A nanobody against ribosomal protein bL21

Our target is bL21, a protein of the large subunit of the bacterial ribosome. The site is mostly beta strand, with hydrophobic side chains among charged and polar ones and a loop alongside.

Here is the target: MIFKGTIMLAVFENGSKQYKVSVGDLIKIDQIDSPEGSKISFDKILMAFDDKNTELNSTKLSKMKVTGTIKRHGKHKKISVIKFKRRKHYMRSHGHKQSFTEIKIESIK

And here is the starting nanobody: QLQLVESGGGLVQAGGSLRLSCTASGSTNDEGWFRQGPGKEREFVAYILGSNGRTYYADSVKGRFTISRDNAKNTLYLQMNSLKSEDTAVYYCAALYPSELIKLVWGKGTRVTVSS

This is the structural model for those sequences.
């Protein structure tokens, strides 16, 4: 039986983090130095299932990619825990901004 | 934040059975088991979709392993039957926290060794 289903979901690894996605998802990942509008692919796939809920074996997974389009870059909202911490740590920034890249998942195949 | 603690690993003879547990410190959505064998990358074992409770299994464990959940104890289980030497690995519990529906959170792992 030749596989013809649409992949319903996948888990991919980028950096040290693992993300569960479906086609059409808009996700935020650690910042990538590529312009908005660029296409990006992820090839380290830990699991994937088609619309018939068949798990794809390791051989098929090694040939798969999660492909997306970079929509924007941004910074996460920082949580200000604050200035009640004292003078010794006063020079530490409360404004550490974690940068992200927002990606629209276009295909998993 | 969300903490996942696995237990139940150990040494077992081939053909034997073992039940792994994973207790979560808070509410979870999707949940699953992954494993990492000696010198190998982490691989999928079993998964429960939070939206509908549907279960998925790797082909290598289908028919031998069963994933299940006890909501009263907030605990995920993996019943492993007919164990083979190739099932030897560190088994990791994974989950999606409701506020982080995309990024998986992991436990520290529990070791399973299957001797011949």
């Amino acid at each position: 039986m030749i596989f013809k289903g649409t992949i319903m979901l996948a888990v991919f690894e980028n950096g040290s983090k693992q993300y569960k996605v479906s086609v059409g998802d808009l996700i935020k990942i650690d910042q990538i130095d590529s312009p908005e509008g660029s296409k990006i692919s992820f090839d380290k796939i830990l699991m994937a299932f088609d619309d018939k809920n068949t798990e794809l074996n390791s051989t098929k997974l090694s040939k798969m990619k999660v492909t997306g389009t970079i929509k924007r870059h941004g910074k996460h909202k920082k949580i200000s825990v604050i200035k009640f911490k004292r003078r010794k740590h006063y020079m530490r920034s409360h404004g550490h901004k974690q940068s992200f890249t927002e990606i629209k998942i276009e295909s998993i195949k | 934040q969300l903490q996942l603690v696995e237990s139940g690993g150990g040494l077992v003879q081939a053909g034997g059975s073992l039940r792994l547990s994973c207790t979560a410190s808070g509410s979870t959505n999707d949940e699953g088991w992954f494993r990492q064998g000696p010198g190998k990358e982490r691989e999928f074992v079993a998964y429960i979709l939070g939206s509908n409770g549907r279960t998925y299994y790797a082909d290598s464990v289908k028919g031998r392993f069963t994933i299940s959940r006890d909501n009263a104890k907030n605990t995920l289980y993996l019943q492993m039957n007919s164990l083979k030497s190739e099932d030897t690995a560190v088994y990791y519990c994974a989950a999606l926290y409701p506020s982080e529906l995309i990024k998986l959170v992991w436990g520290k792992g529990t070791r399973v060794t299957v001797s011949s």

Every structure and every change in binding you will meet is a computer prediction, with nothing measured in the lab. Residues are numbered sequentially along each chain, not by an antibody scheme.

At the start, the binder's Ile102 and Leu104 form backbone hydrogen bonds with the target's Lys20 and Gln18, and the binder's Lys103 lies against target Lys17. Binder Asp30 and Leu96 also meet target Lys20, while binder Phe34, Phe44, Tyr47 and Tyr56 cover the area around target Met47 and Phe49. Each step makes one or more swaps in the best design so far, which we call the template.

We begin with p.Lys103Glu, and predicted binding improves greatly. The old lysine holds its positive charge close to that of target Lys17. Glutamate forms a salt bridge there instead and also rests against target Tyr19, so relief of repulsion is a likely explanation. This becomes the template.

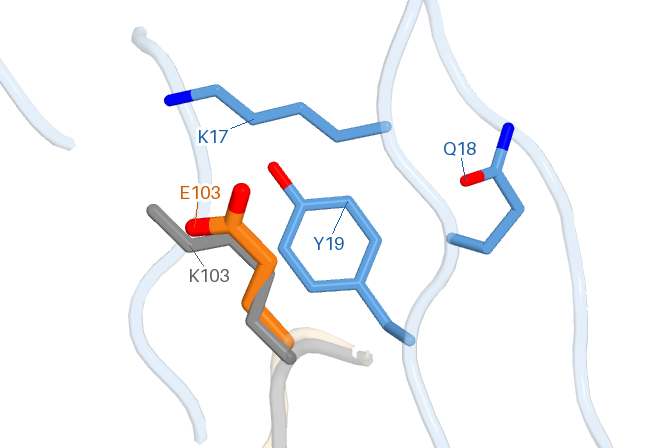
The swap p.Lys103Glu, with the old side chain in gray, the new one in orange, and target Lys17, Gln18 and Tyr19 in blue. Each close-up shows one of several predicted models, with close polar atoms joined by dashes; the text counts only contacts that most of the models share.

According to the model, p.Glu100Asn increases binding. The swap removes a negative charge, but neither side chain keeps a contact with the target, so the contacts do not explain the gain. We carry it forward.

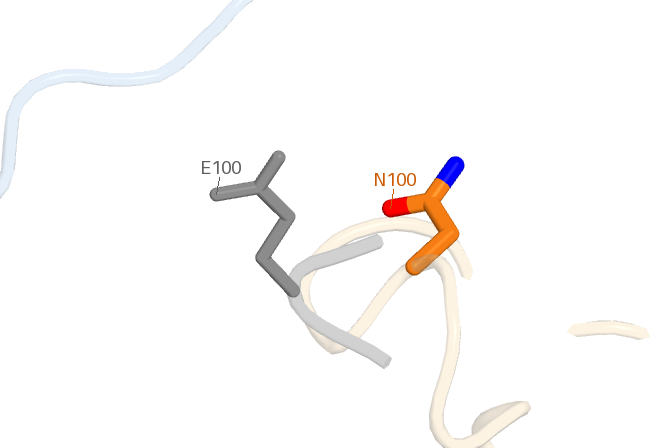
The swap p.Glu100Asn, with the old binder laid onto the new pose and no target residue near enough to draw.

With p.Asn29Tyr, p.Glu31Met and p.Ile102His together, predicted binding seems stronger than for the template. Binder positions 29 and 31 make no lasting target contact, before or after. Histidine at 102 keeps the backbone pairing with target Lys20, adds a hydrogen bond to that residue's backbone, and lies against target Asp25 and Ile27, where isoleucine meets Tyr19 and Ile27. We cannot credit any one swap, and all three enter the template.

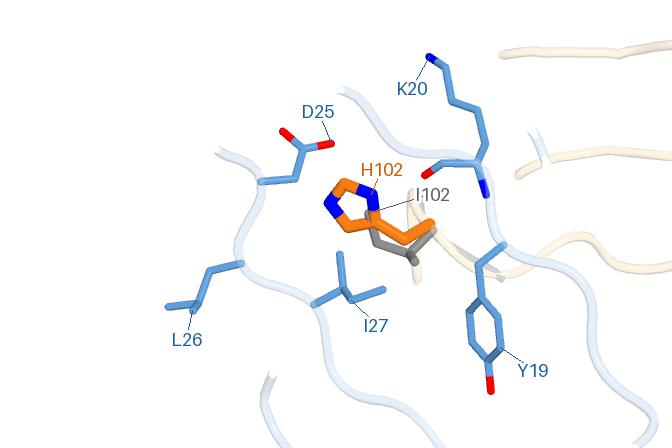
The swap p.Ile102His beside target Tyr19, Lys20, Asp25, Leu26 and Ile27.

Next is p.His102Val, and modelled binding holds about steady. Valine gives up the extra hydrogen bond and the contact with target Asp25, but regains target Tyr19 and keeps the backbone pairing. Apparently either arrangement serves. The template keeps histidine.

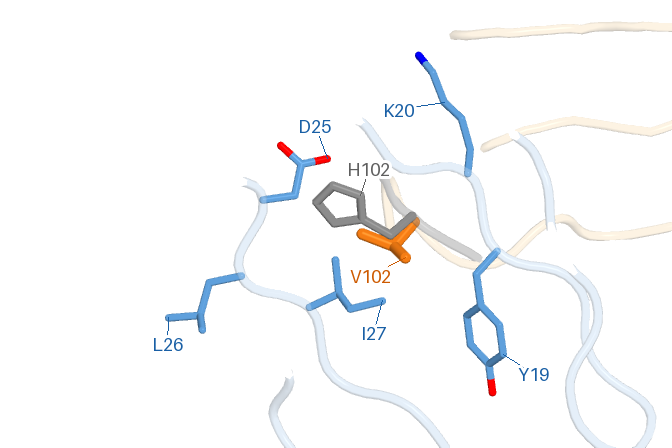
The swap p.His102Val beside target Tyr19, Lys20, Asp25, Leu26 and Ile27.

The model has p.Tyr47Glu, p.Tyr56Phe and p.Glu103Met together decreasing binding sharply. Binder position 47 trades its packing against target Met47 for a salt bridge with target Lys20. Positions 56 and 103 keep their neighbours, and binder Asn100 gains a hydrogen bond to the backbone of target Lys28. Putting a charge beside a hydrophobic patch may be costly, but this step cannot separate the swaps. None is kept.

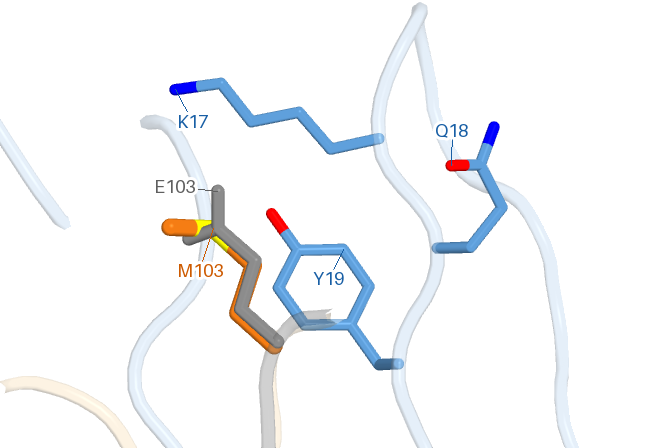
The swap p.Glu103Met with target Lys17, Gln18 and Tyr19.

For p.Leu96Trp, computed binding looks far weaker than for the template. Leucine rests against target Lys20, and tryptophan reaches target Val11 as well. But the pose shifts, separating binder Phe34 from target Leu46 and binder Leu104 from target Val11. The large ring probably needs more room than there is, and leucine stays.

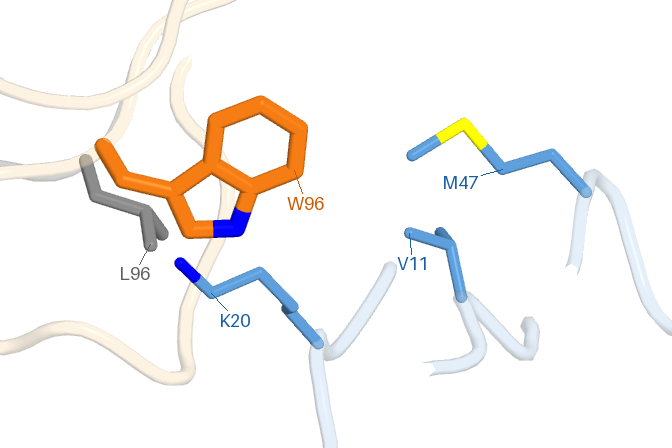
The swap p.Leu96Trp among target Val11, Lys20 and Met47.

Now take p.Arg54Thr, p.Tyr56Val and p.Leu104Asn together: predicted binding worsens greatly. Threonine settles against target Asn53, which arginine only grazes. Valine adds target Glu55 to the contacts at 56, and binder Tyr47 reaches target Phe49. Asparagine at 104 keeps the backbone bond to target Gln18 but loses target Val11. That lost hydrophobic contact is a plausible cause, though it is not isolated here. The template stands.

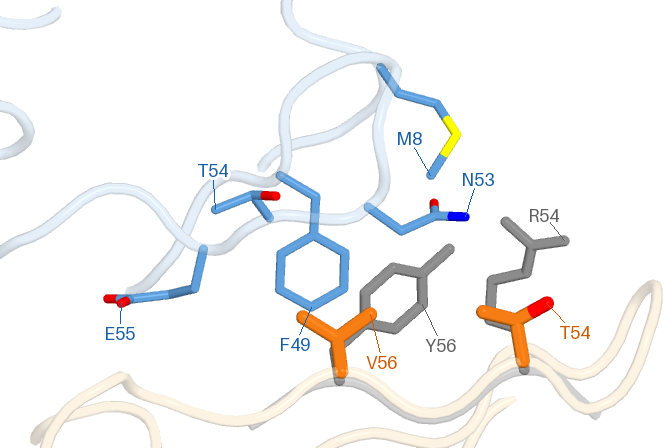
The swaps p.Tyr56Val and p.Arg54Thr near target Phe49, Asn53 and Glu55.

By the model's account, p.Glu103Trp decreases binding. In the current template, glutamate lies against target Lys17 and Tyr19, although its earlier salt bridge no longer shows. Tryptophan touches the same residues, while binder Phe34 loses target Met47. Perhaps the added bulk disturbs how the binder sits. We keep glutamate.

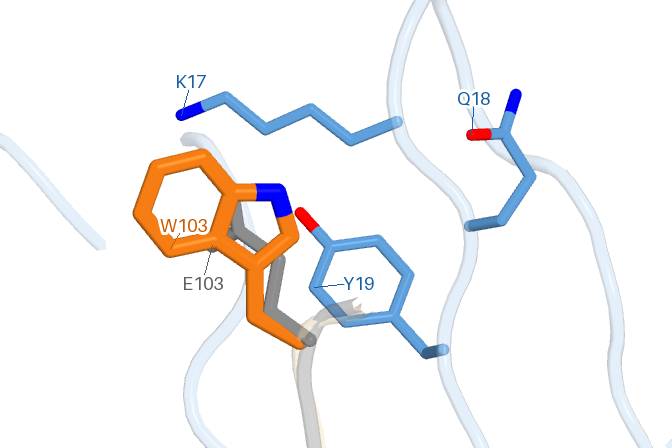
The swap p.Glu103Trp with target Lys17, Gln18 and Tyr19.

Expected binding for the variant with p.Asp30Gly, p.Leu49Ile and p.Arg54Tyr comes out far below the template's. Glycine loses the salt bridge to target Lys20, isoleucine loses faint contacts with target Leu9 and Lys20, and tyrosine brushes target Asn53 much as arginine does. The salt bridge is the natural suspect, but this step alone cannot assign the loss. All three are set aside.

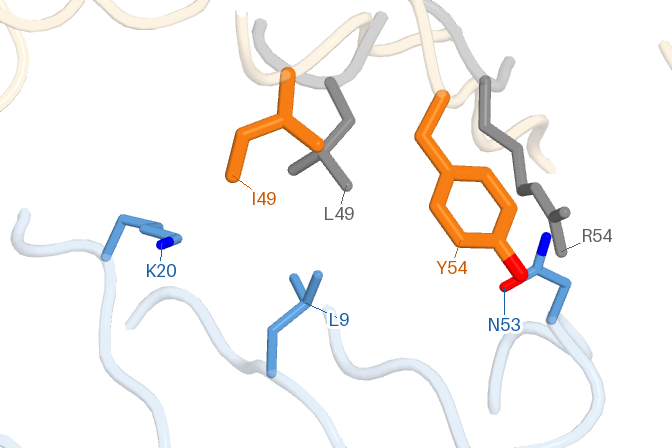
The swaps p.Arg54Tyr and p.Leu49Ile with target Leu9, Lys20 and Asn53.

We turn to p.Asp30Asn, where predicted binding worsens. Asparagine is about the size of aspartate but has no charge, and the salt bridge with target Lys20 fades to a glancing contact. This suggests that the charge itself matters. Aspartate stays.

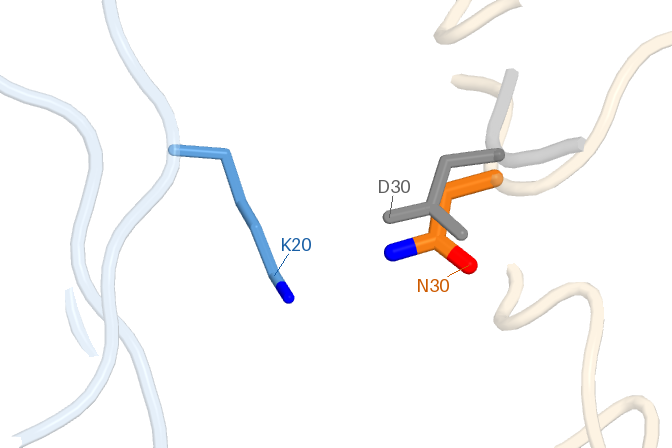
The swap p.Asp30Asn beside target Lys20.

According to the model, p.Asp30Gly on its own decreases binding greatly. Position 30 loses touch with the target, and binder Tyr47 exchanges target Met47 for target Lys20. So this swap is enough to give a large loss like that of the earlier trio containing it. Glycine may cost more than asparagine because it removes the whole side chain and loosens the loop. The template is unchanged.

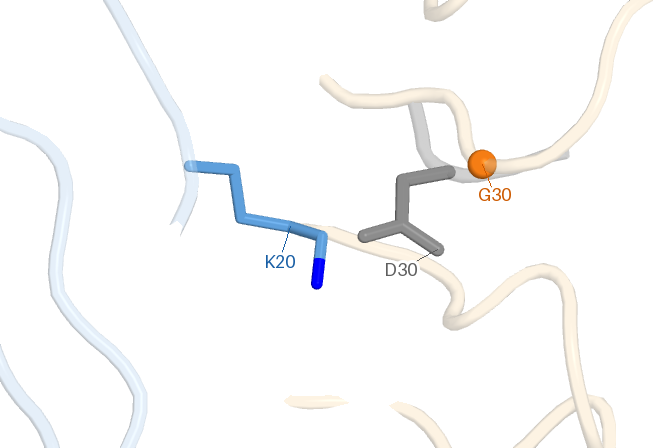
The swap p.Asp30Gly beside target Lys20.

For p.Tyr56Leu, modelled binding seems level with the template. Leucine lets go of target Asn53 but still covers target Phe49, so an aromatic ring appears unnecessary here. With no gain, tyrosine remains.

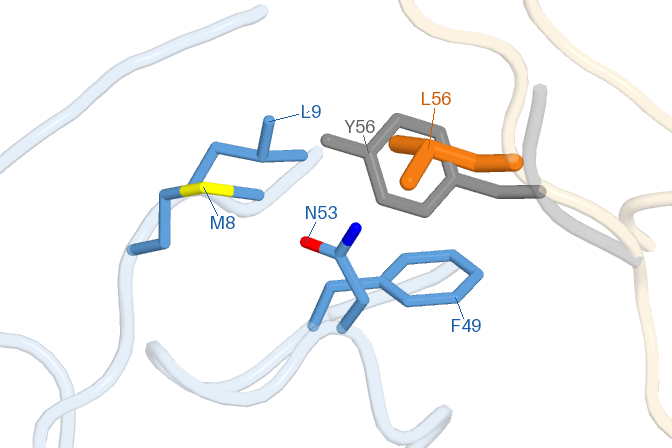
The swap p.Tyr56Leu with target Met8, Leu9, Phe49 and Asn53.

The next step is p.Leu104His, and computed binding weakens. Histidine keeps target Val11 and the backbone pairing with target Gln18, and even adds a hydrogen bond to that backbone. Its packing moves from target Gln18 to Lys20, however, and binder Phe34 loses target Met47 as binder Asp30 presses against target Lys20. A polar ring probably suits this spot less well than leucine, which we retain.

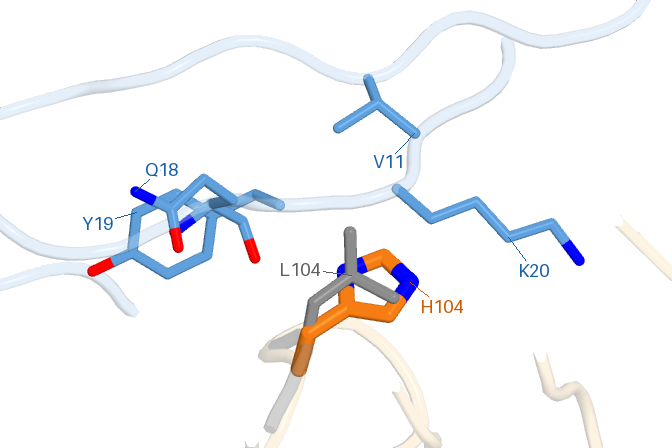
The swap p.Leu104His among target Val11, Gln18, Tyr19 and Lys20.

In the model, p.Tyr56Asn leaves binding essentially unaffected. Like tyrosine, asparagine meets target Phe49 and Asn53, and it adds a hydrogen bond to the latter's backbone. Binder Asp30 gains packing against target Lys20, and binder Tyr47 against target Phe49. The added contacts bring no clear predicted benefit, so the template stands.

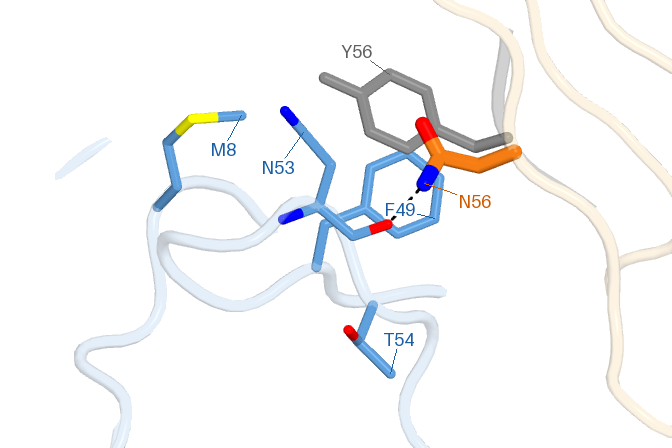
The swap p.Tyr56Asn with target Met8, Phe49, Asn53 and Thr54.

Predicted binding for p.Glu103Thr looks about equal to the template's. Threonine stays against target Tyr19 and gives up target Lys17. Since a neutral residue does as well, the large gain in our first step probably owes more to removing lysine than to making a salt bridge. Glutamate remains.

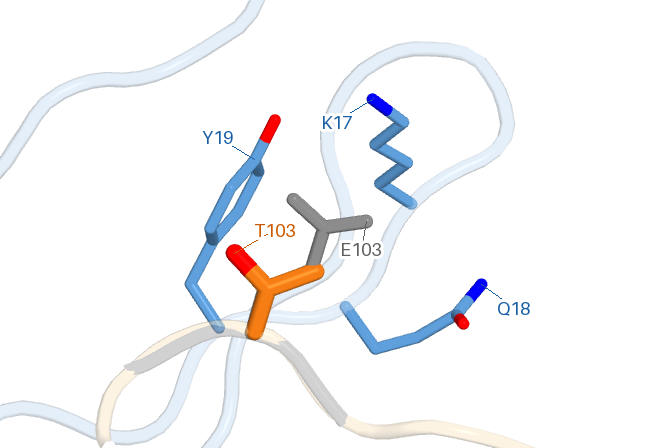
The swap p.Glu103Thr with target Lys17, Gln18 and Tyr19.

Consider p.Leu104Trp: modelled binding falls steeply. Tryptophan keeps leucine's contacts with target Val11 and Gln18, backbone bond included, and adds target Tyr19 and Lys20. The contacts alone do not explain the loss, although, taken with histidine, it suggests that rings fit poorly here. Leucine stays.

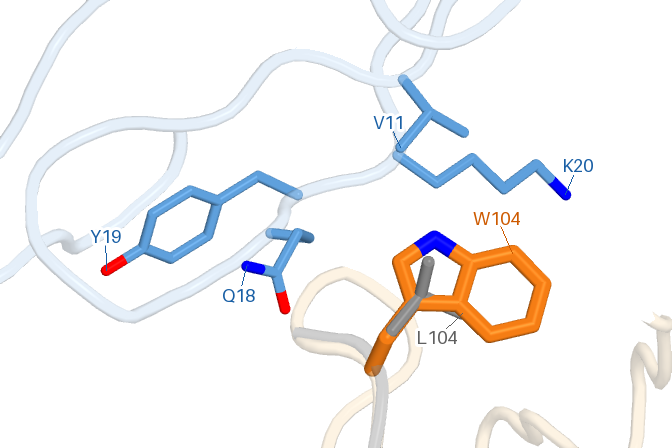
The swap p.Leu104Trp among target Val11, Gln18, Tyr19 and Lys20.

The model finds that p.Gly50Ala leaves binding much as it is. Neither residue holds a contact with the target, though the binder's neighbouring Leu49 now rests against target Leu9. There seems to be room for a methyl group but no reward for it, and we keep glycine.

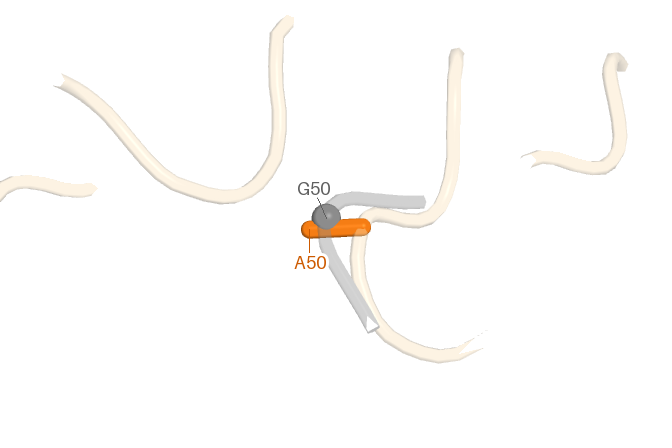
The swap p.Gly50Ala, with no target residue near enough to draw.

For p.Arg54Thr alone, expected binding seems level with the template. Arginine's slight contact with target Asn53 disappears, and binder Phe34 loses target Met47, so losing that contact need not be costly in itself. This also points to the swaps at 56 and 104, or the combination, as the source of the earlier loss in the trio with p.Arg54Thr. The template keeps arginine.

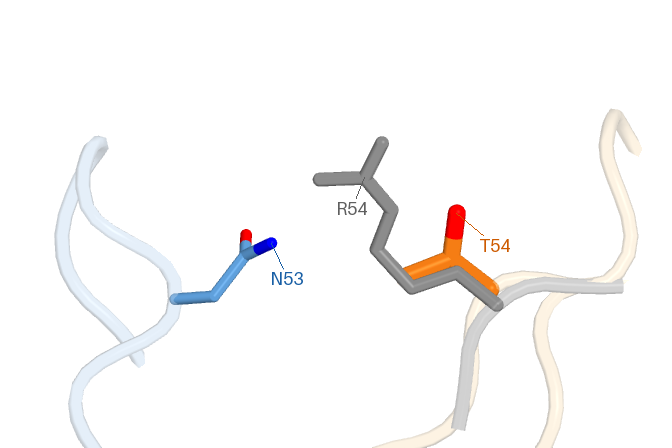
The swap p.Arg54Thr beside target Asn53.

The best design overall therefore carries p.Asn29Tyr, p.Glu31Met, p.Glu100Asn, p.Ile102His and p.Lys103Glu. It is predicted to bind far better than the start, and its interface is modelled with confidence.

Here is its sequence: QLQLVESGGGLVQAGGSLRLSCTASGSTYDMGWFRQGPGKEREFVAYILGSNGRTYYADSVKGRFTISRDNAKNTLYLQMNSLKSEDTAVYYCAALYPSNLHELVWGKGTRVTVSS

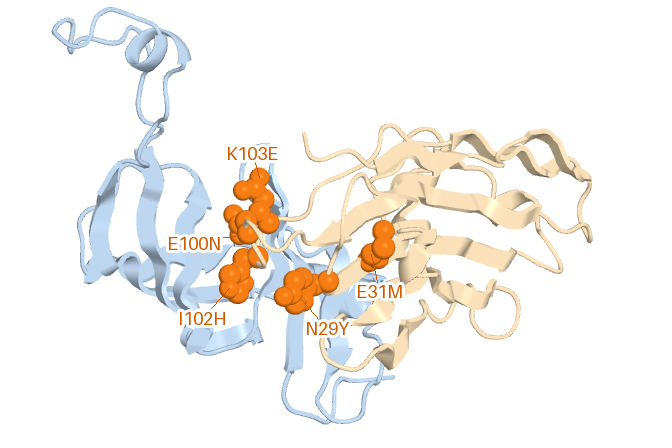
The whole final complex, with the target in pale blue, the binder in pale orange, and side chains that differ from the start as orange spheres.

So what does this target want from a binder? The predictions favor one whose positions 102 and 104 pair, backbone to backbone, with target Lys20 and Gln18. Histidine or valine serves at 102, while 104 does best with leucine against target Val11. They also favor respecting the target's lysines, with a negatively charged aspartate at binder position 30 facing Lys20, and glutamate or a small neutral threonine at 103, near Lys17. Asparagine is preferred to glutamate at 100, for reasons the contacts do not reveal.

Alongside, the best design keeps its aromatic Phe34, Phe44 and Tyr47 over the target's hydrophobic Leu46, Met47 and Phe49, and its Trp106 on target Gln18, though none of these is varied alone. Binder positions 50, 54 and 56 tolerate the single swaps tried. What the predictions advise against is lysine at 103, losing the charge at 30, histidine at 104, and tryptophan at 96, 103 or 104, even where the larger side chain touches more of the target.